# Antibody variants against a Campylobacter coli WG repeat-containing protein

The target, a WG repeat-containing protein from Campylobacter coli: MDKSGKIIAKPKFDSIGSFREGLARVELNGKYGFMDKNGKIVIEPKFDSIWSFREGLAKVGLNGKYGFIDKSGEFVIEPIFDDIYY

The starting antibody Fv, with its heavy (HC) and light (LC) chains each numbered sequentially: VH: EVQLVESGGGLVKPGGSLRLSCAASGFTFSNYTMHWVRQTPEKRLEWVATIRRNPSNKYFPDSVKGRFTISRDNAKNSLYLQMNSLRAEDTAVYYCARSLSDSPYSVGYGMGVWGQGTTVTVSS VL: DIVMTQTPLSLSVTPGQPASISCKSSQRHELSILPLLINWYLQKPGQSPQLLIYYGFIRFSGVPDRFSGSGSGTDFTLKISRVEAEDVGVYYCMQNRLGLYTFGGGTKVEIK

Folding the sequences together gives this model.
């Protein structure tokens, strides 16, 4: 933190994916999220698995279930399905 | 009992403005995505606005974008639609609708609960 | 722009007989998940619309099991296995596409 109390460092990610539709997948401590091209975390690492965004949606895994989120990180398809092969 | 009650409809000339209100009760208003949907005299349903739990997340179809504004006051359990530059084709019954799910981080599956509607007539 | 096309425009059904309503999207989704983005609504005479089916096939609470939804690709179907008098009204499909909602034109169901 700097002298003003602002956080001036972000965690080092275990992995960083390619940018698709302006967002890249990031991994921290076995959880996945997304960051933008400016390095801002848009979706905090919280998912057990994630896929890249396609047509504004990304498949995510949470607690053994699958769903889809939009770019705001909100579920369009809540993670209630055991298998989604789309 | 979950209730949505619309008000503020009426007769207005083209180019005029109206503000619609929706009073919510029987649920935790701030947890839900809210919508406005209108039904034309031809009985077609047309979505006109959405506001999510985060009030900065607002969505409109091109037909009303720039003319309509959606807002919410979570302290008053109220949803609003400000309609400006009204046109004859805006004549409809306007429904307030609540999302189905209050699940955190969810858009809520579209329109789960509907009000009774308020009539807007745009006529010279 | 997405267009949701419903057929038929109206049905006249003998009580106890099945009914089937078709809905088609003008656009597909790359992820082939479009059937999960479909809701079905019923507007009974003199009433507001009510939700019947969400995620393409899940019945809303209190909806009888004679209603079922299905779909694949851009084609979606609502079936009523045995139409009853209380099922009269206009049925609408709806697609949620990235926070933009598009309704079909409606299908009127009547008892003959």
């Amino acid at each position: 933190m700097d002298k003003s109390g602002k956080i001036i460092a972000k965690p080092k990610f275990d992995s960083i994916g390619s940018f698709r539709e302006g967002l890249a997948r990031v991994e921290l401590n076995g959880k996945y999220g997304f960051m933008d091209k400016n390095g801002k975390i848009v979706i905090e690492p919280k998912f057990d698995s994630i896929w890249s965004f396609r047509e504004g949606l990304a498949k995510v895994g949470l607690n053994g279930k699958y769903g889809f989120i939009d770019k705001s990180g909100e579920f369009v398809i809540e993670p209630i399905f055991d298998d989604i092969y789309y | 009992e979950v209730q949505l009650v619309e008000s503020g409809g009426g007769l207005v000339k083209p180019g005029g403005s109206l503000r619609l209100s929706c009073a919510a009760s029987g649920f935790t208003f701030s947890n839900y995505t809210m919508h406005w949907v209108r039904q034309t005299p031809e009985k077609r349903l047309e979505w006109v606005a959405t506001i999510r739990r985060n009030p900065s997340n607002k969505y409109f179809p091109d037909s009303v974008k720039g003319r309509f504004t959606i807002s919410r006051d979570n302290a008053k359990n109220s949803l609003y639609l400000q309609m400006n530059s009204l046109r004859a084709e805006d004549t409809a019954v306007y429904y307030c609708a609540r999302s189905l799910s209050d699940s955190p981080y969810s858009v809520g599956y579209g329109m789960g609960v509907w009000g009774q509607g308020t009539t807007v007539t745009v006529s010279s | 722009d997405i267009v949701m096309t419903q057929t038929p425009l109206s049905l006249s059904v003998t009580p106890g007989q099945p009914a089937s309503i078709s809905c088609k999207s003008s656009q597909r989704h790359e992820l082939s998940i479009l059937p999960l983005l479909i809701n079905w609504y019923l507007q009974k005479p003199g009433q507001s619309p009510q939700l019947l089916i969400y995620y393409g096939f899940i019945r809303f609470s209190g909806v009888p099991d004679r209603f079922s939804g299905s779909g694949s690709g851009t084609d979606f179907t609502l079936k009523i296995s045995r139409v009853e008098a209380e099922d009269v009204g206009v049925y609408y499909c709806m697609q949620n596409r990235l926070g933009l909602y598009t309704f079909g034109g409606g299908t009127k169901v009547e008892i003959k």

Every structure and binding outcome here is a computer prediction, not a measurement.

## Trial 1: LC E30K

Q: What is the predicted consequence of LC E30K for target engagement?

A: Probably no change. In CDR-L1, LC Glu30 lies against target Arg54 and Glu55, with a backbone hydrogen bond to the latter. Lysine removes the repulsion between the two glutamates but only grazes target Glu55, so the gain and loss may cancel. The starting design remains the baseline.

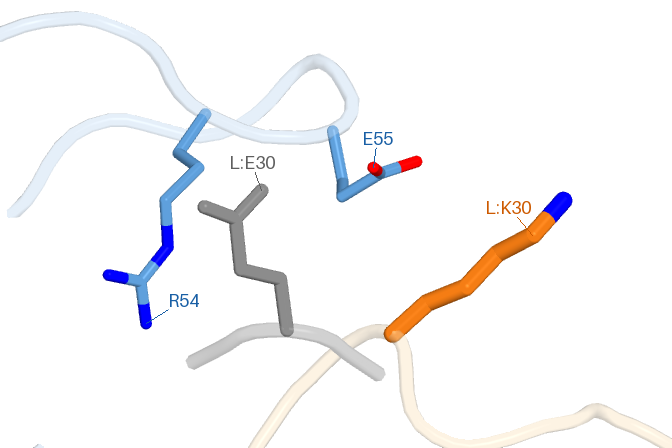
LC E30K beside target Arg54 and Glu55, with the old side chain in gray, the new one in orange and target residues in blue. Dashes in these pictures mark polar contacts in a single prediction; some don't hold up in repeat predictions, and the text doesn't count them.

## Trial 2: HC Y109S + LC F57L

Q: How does HC Y109S + LC F57L affect affinity?

A: Predicted affinity decreases. HC Tyr109 in CDR-H3 rests against target Glu78 and hydrogen-bonds to it, whereas serine makes no lasting contact. In CDR-L2, LC Phe57 meets the ring of target Phe81, which leucine hardly reaches. Either loss could be responsible, and neither substitution is kept.

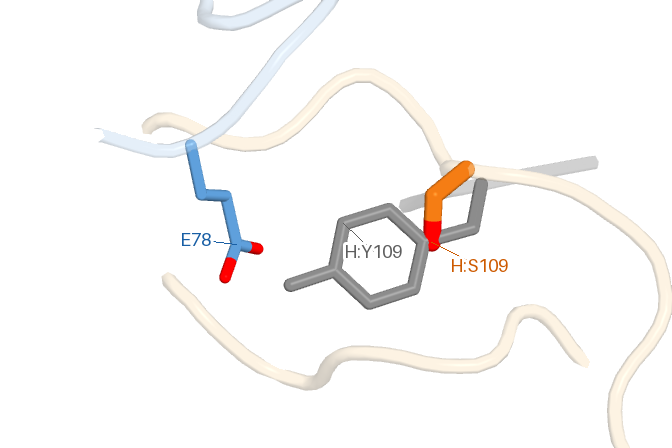
HC Y109S beside target Glu78.

## Trial 3: HC S103Y

Q: If HC S103Y is made, does binding suffer?

A: No, binding is predicted to improve. HC Ser103 in CDR-H3 only brushes target Glu78, while tyrosine spreads across target Phe75, Glu78 and Pro79. Its broad ring plausibly covers surface that serine is too small to bury. HC S103Y joins the baseline.

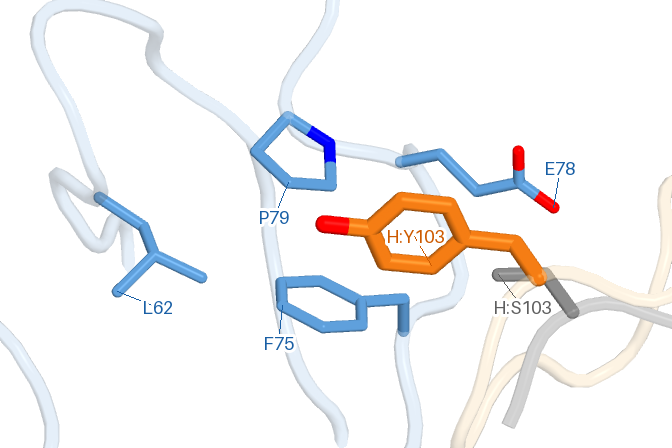
HC S103Y with target Leu62, Phe75, Glu78 and Pro79.

## Trial 4: LC L36E

Q: What should LC L36E do to target engagement?

A: Probably nothing, according to the prediction. LC Leu36 in CDR-L1 touches target Ile77 and Ile84, and glutamate keeps only the first. A charge beside hydrophobic residues is often costly, but here the carbon stem of glutamate may partly stand in for leucine. The baseline keeps leucine.

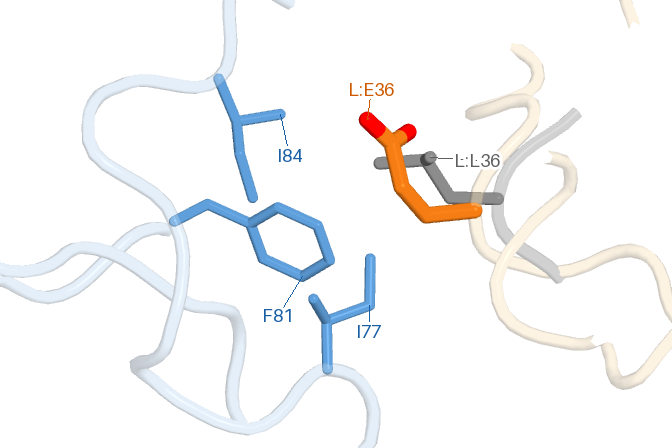
LC L36E with target Ile77, Phe81 and Ile84.

## Trial 5: HC Y103L + LC L31Y

Q: What is the effect of HC Y103L + LC L31Y on affinity?

A: Computed affinity falls. Leucine at HC 103 still touches target Glu78 but gives up Phe75 and Pro79. In CDR-L1, LC Leu31 sits against target Arg54 and Glu55, which the bulkier tyrosine merely skims. Both positions lose packing, so the blame cannot be assigned to one. The baseline stands.

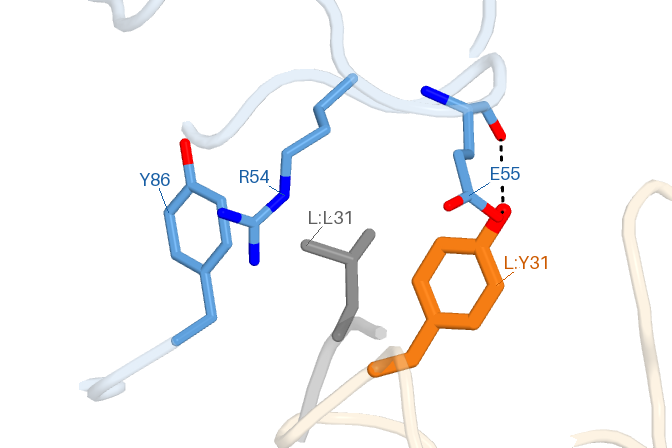
LC L31Y with target Arg54, Glu55 and Tyr86.

## Trial 6: HC S106D + HC G108L

Q: Would binding suffer with HC S106D + HC G108L?

A: Yes, predicted binding suffers badly. In CDR-H3, HC Ser106 hydrogen-bonds to target Glu78, and HC Gly108 lies just within reach of the same residue. Aspartate could repel that glutamate, and leucine could crowd the loop. The variant cannot be placed reliably on the target, so both explanations are guesses. The pair is dropped.

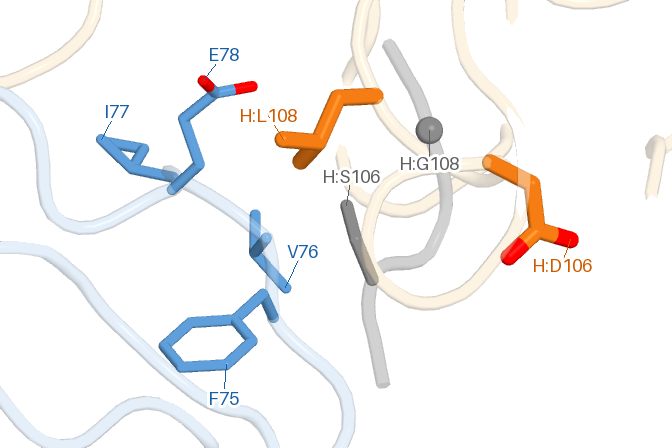
HC S106D + HC G108L with target Phe75, Val76, Ile77 and Glu78.

## Trial 7: HC R52K + LC L98S

Q: What is the predicted consequence of HC R52K + LC L98S?

A: Probably weaker engagement. HC Arg52 in CDR-H2 forms salt bridges with target Asp70 and Glu74, but lysine, lacking arginine's wide, forked tip, holds only Glu74. In CDR-L3, LC Leu98 leans on target Gly56 and Leu57, and serine lets both go. Either change may contribute, and the baseline is unchanged.

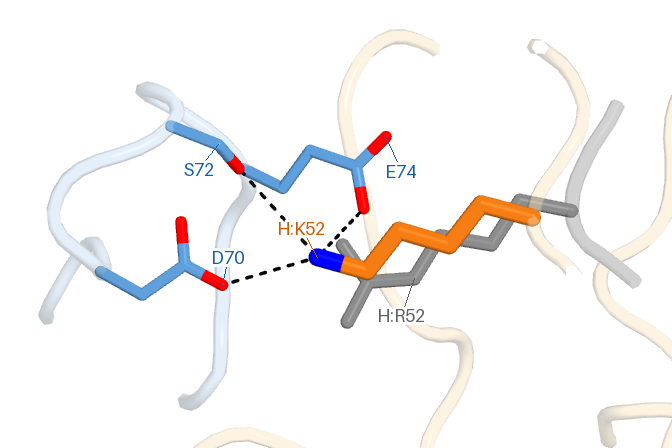
HC R52K with target Asp70, Ser72 and Glu74.

## Trial 8: HC N57Y + LC L98Q

Q: How does HC N57Y + LC L98Q affect affinity?

A: Predicted affinity increases. HC Asn57 in CDR-H2 scarcely meets target Glu74, while tyrosine settles against target Ser72, which also gains a hydrogen bond from HC Arg52. Glutamine at LC 98 trades leucine's packing with target Gly56 and Leu57 for a hydrogen bond to the backbone of target Glu55. This trial cannot divide the credit, and both substitutions enter the baseline.

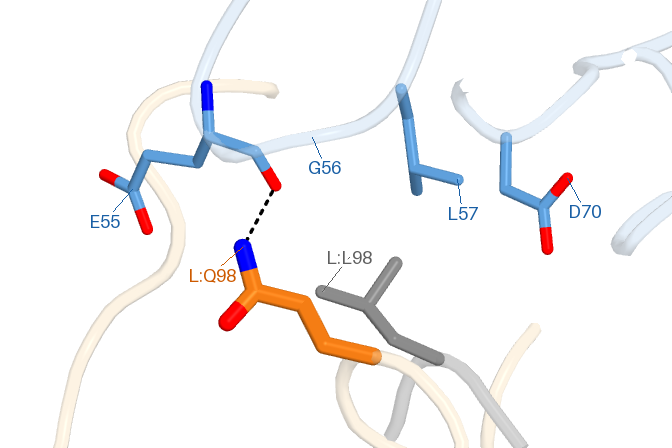
LC L98Q with target Glu55, Gly56, Leu57 and Asp70.

## Trial 9: HC V107S

Q: If HC V107S is made, does binding suffer?

A: Yes, it is expected to. HC Val107 in CDR-H3 pairs its backbone with that of target Phe75 while its side chain nestles against target Phe75 and Val76. Serine preserves the pairing and adds a hydrogen bond to the same backbone, but loses the packing. The polar contact apparently cannot replace hydrophobic burial, and valine stays.

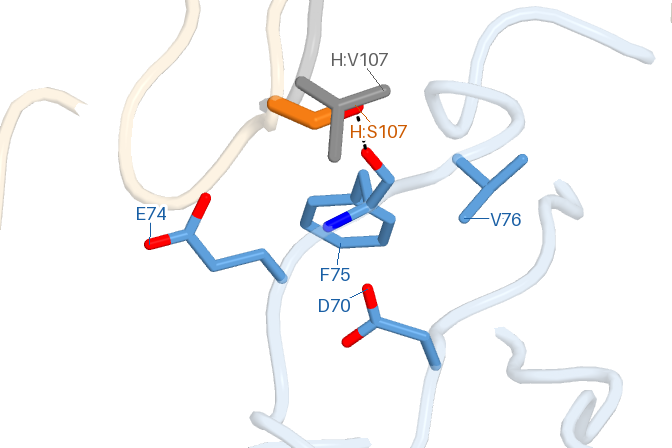
HC V107S with target Asp70, Glu74, Phe75 and Val76.

## Trial 10: HC Y105M

Q: What does the prediction say about engagement after HC Y105M?

A: Probably no change. HC Tyr105 in CDR-H3 holds target Phe75 through a hydrogen bond between their backbones, and methionine does the same. A main-chain contact needs no particular side chain, which likely explains the tolerance. The baseline retains tyrosine.

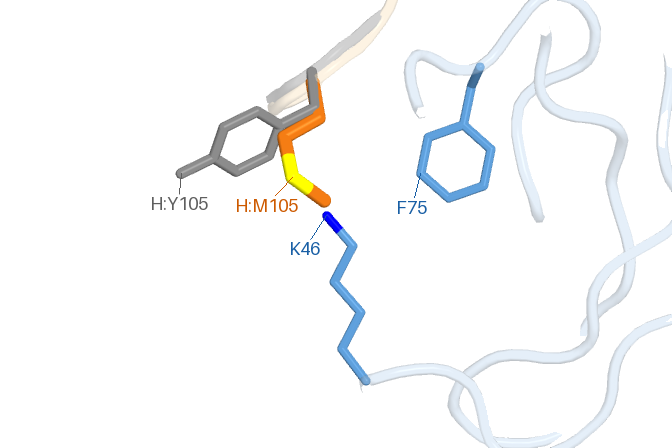
HC Y105M with target Lys46 and Phe75.

## Trial 11: LC F57M

Q: What effect does LC F57M have on affinity?

A: There is no discernible effect on computed affinity. Methionine lies against target Phe81 just as LC Phe57 does, suggesting that a nonpolar side chain with enough reach can serve without being aromatic. The substitution is not carried forward.

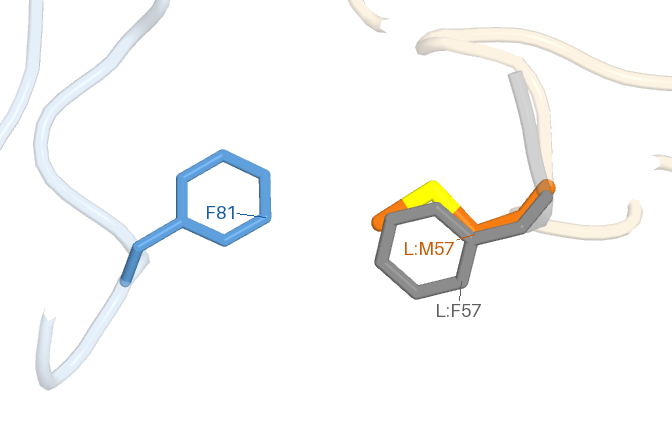
LC F57M beside target Phe81.

## Trial 12: HC Y103W

Q: Would HC Y103W hurt binding?

A: Yes, modelled binding weakens. Tryptophan covers target Phe75, Glu78 and Pro79, the same residues as tyrosine, so the contacts do not explain the decline. HC Tyr103 stays in the baseline.

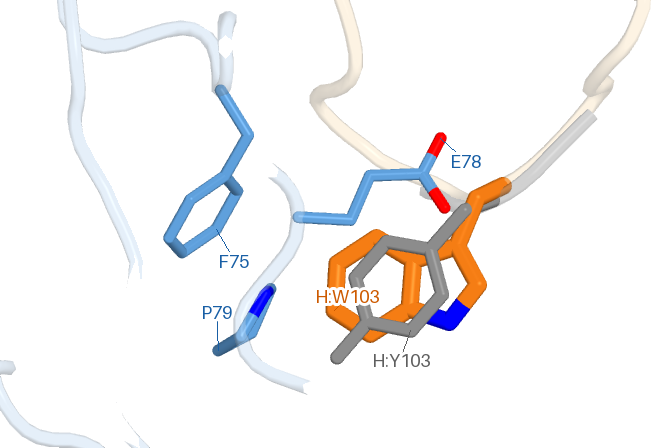
HC Y103W with target Phe75, Glu78 and Pro79.

## Trial 13: HC R52W

Q: What is the predicted consequence of HC R52W for engagement?

A: Probably far weaker engagement. Tryptophan rests on target Glu74 but forfeits arginine's salt bridges to target Asp70 and Glu74 and its hydrogen bond to Ser72. HC Tyr57 also loses touch with target Ser72. A bulky neutral ring seems a poor partner for this acidic patch, and arginine is retained.

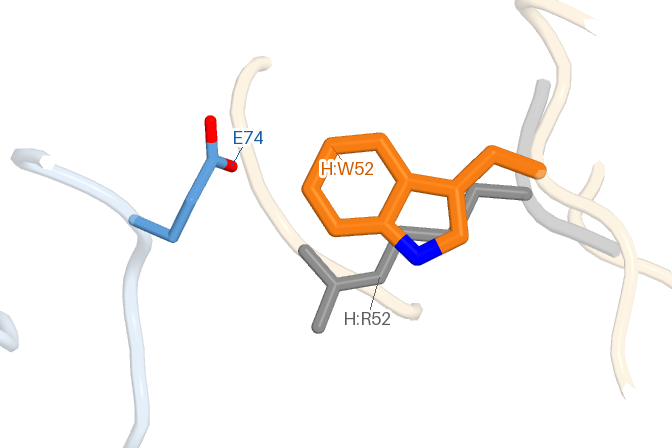
HC R52W beside target Glu74, with the old binder laid onto the new pose.

## Trial 14: HC G108N + HC Y109S

Q: How does affinity respond to HC G108N + HC Y109S?

A: Predicted affinity decreases. Like glycine, asparagine at HC 108 makes only glancing contact, while serine at HC 109 again loses tyrosine's hold on target Glu78. That shared loss with trial 2 makes serine a suspect, though neither trial tests it alone. The baseline stays as it is.

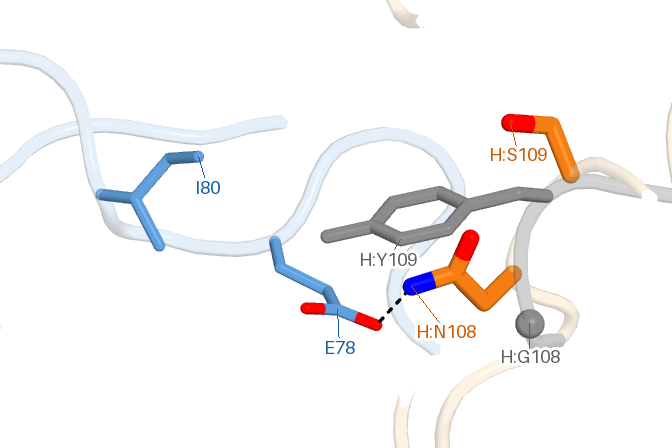
HC G108N + HC Y109S with target Glu78 and Ile80.

## Trial 15: LC Q98G

Q: If LC Q98G is made, does binding suffer?

A: No, it is predicted to hold steady. Glycine loses glutamine's hydrogen bond to the backbone of target Glu55, but LC His29 gains one there and may compensate. The glutamine looks dispensable, hinting that HC N57Y matters more in trial 8. LC Gln98 remains in the baseline.

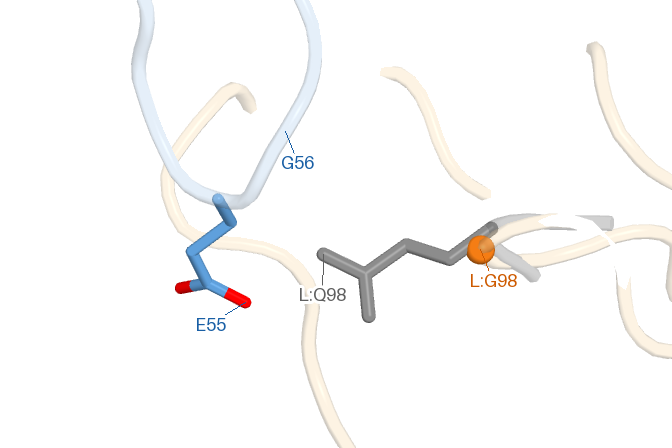
LC Q98G with target Glu55 and Gly56.

## Trial 16: HC S106Y

Q: What should HC S106Y do to target engagement?

A: Much weaker engagement is predicted. HC Ser106 fits against target Glu78 and hydrogen-bonds to it, whereas the tyrosine variant yields no trustworthy bound arrangement. Together with trial 6, this suggests a need for a small, uncharged hydrogen-bond donor. Serine is kept.

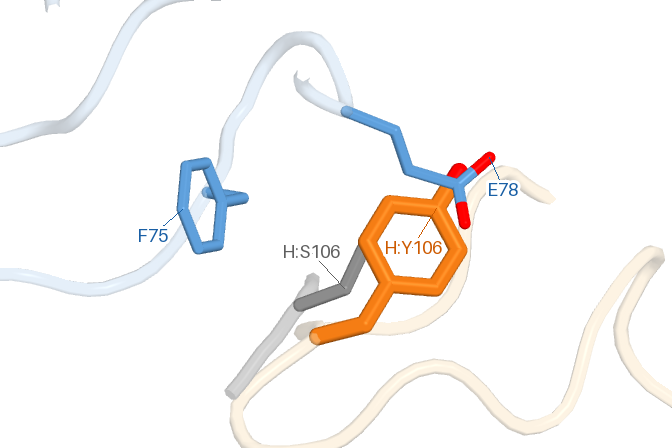
HC S106Y with target Phe75 and Glu78.

## Trial 17: HC Y109T

Q: What is the effect of HC Y109T on affinity?

A: Computed affinity increases. Threonine gives up tyrosine's packing against target Glu78 but keeps the hydrogen bond, which serine loses in trials 2 and 14. Its branched side chain may hold the hydroxyl in place better than serine does, although the contacts do not show why it beats tyrosine. HC Y109T joins the baseline.

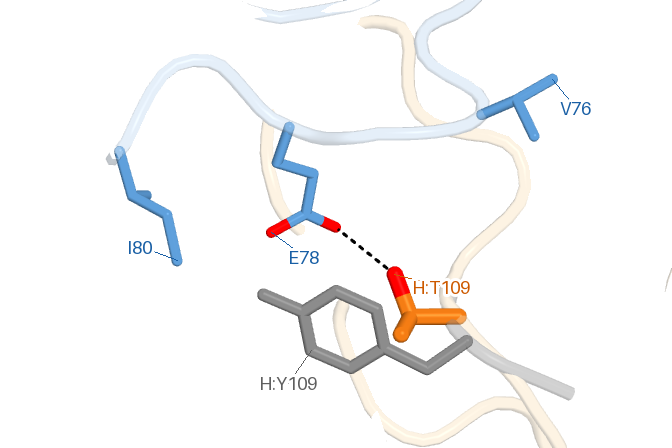
HC Y109T with target Val76, Glu78 and Ile80.

## The final design

The best design carries HC N57Y + HC S103Y + HC Y109T + LC L98Q. Its predicted binding is far better than that of the starting design, with moderate confidence in the modelled interface.

Its sequence: VH: EVQLVESGGGLVKPGGSLRLSCAASGFTFSNYTMHWVRQTPEKRLEWVATIRRNPSYKYFPDSVKGRFTISRDNAKNSLYLQMNSLRAEDTAVYYCARSLSDYPYSVGTGMGVWGQGTTVTVSS VL: DIVMTQTPLSLSVTPGQPASISCKSSQRHELSILPLLINWYLQKPGQSPQLLIYYGFIRFSGVPDRFSGSGSGTDFTLKISRVEAEDVGVYYCMQNRQGLYTFGGGTKVEIK

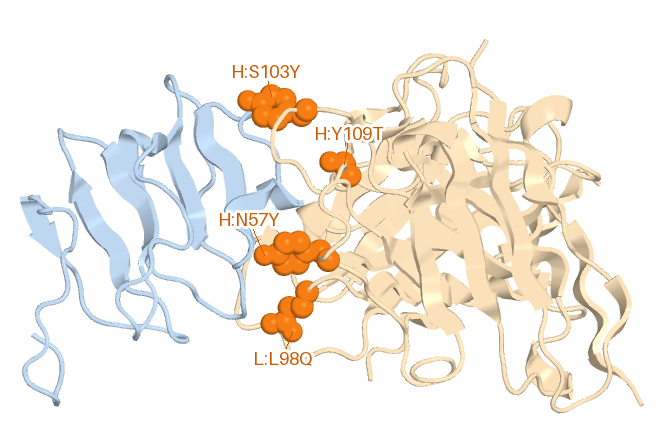
The whole final complex, with the target in pale blue, the binder in pale orange and the side chains that differ from the start as orange spheres.

## What this target wants from a binder

The predictions favor a CDR-H3 that runs along the target from Phe75 to Pro79. HC 105 and HC 107 bond through their backbones to target Phe75. The first accepts tyrosine or methionine, while the second prefers nonpolar valine to serine. The small hydroxyl side chains of HC Ser101, Ser106 and Thr109 gather around target Glu78, and tyrosine is the best residue tried at HC 103 for covering the adjoining surface.

At target Asp70 and Glu74, the favored partner is HC Arg52, which bridges both acids, with HC Tyr57 nearby on target Ser72.

The light chain supplies much of the hydrophobic contact. LC Leu31, Ile33, Leu36, Leu37, Tyr55 and Phe57 cover a surface that includes target Leu57, Phe68, Ile77, Ile80 and Phe81, while LC Arg97 forms a salt bridge with target Glu55. The single substitutions tried at LC 30, 36, 57 and 98 leave predicted binding about level, so these positions appear to offer some freedom.

The predictions argue most strongly against tryptophan at HC 52, tyrosine at HC 106, and aspartate at HC 106 combined with leucine at HC 108. Extra bulk is no general route to improvement: HC 103 does better with tyrosine than with tryptophan, and HC 109 does better with threonine than with tyrosine.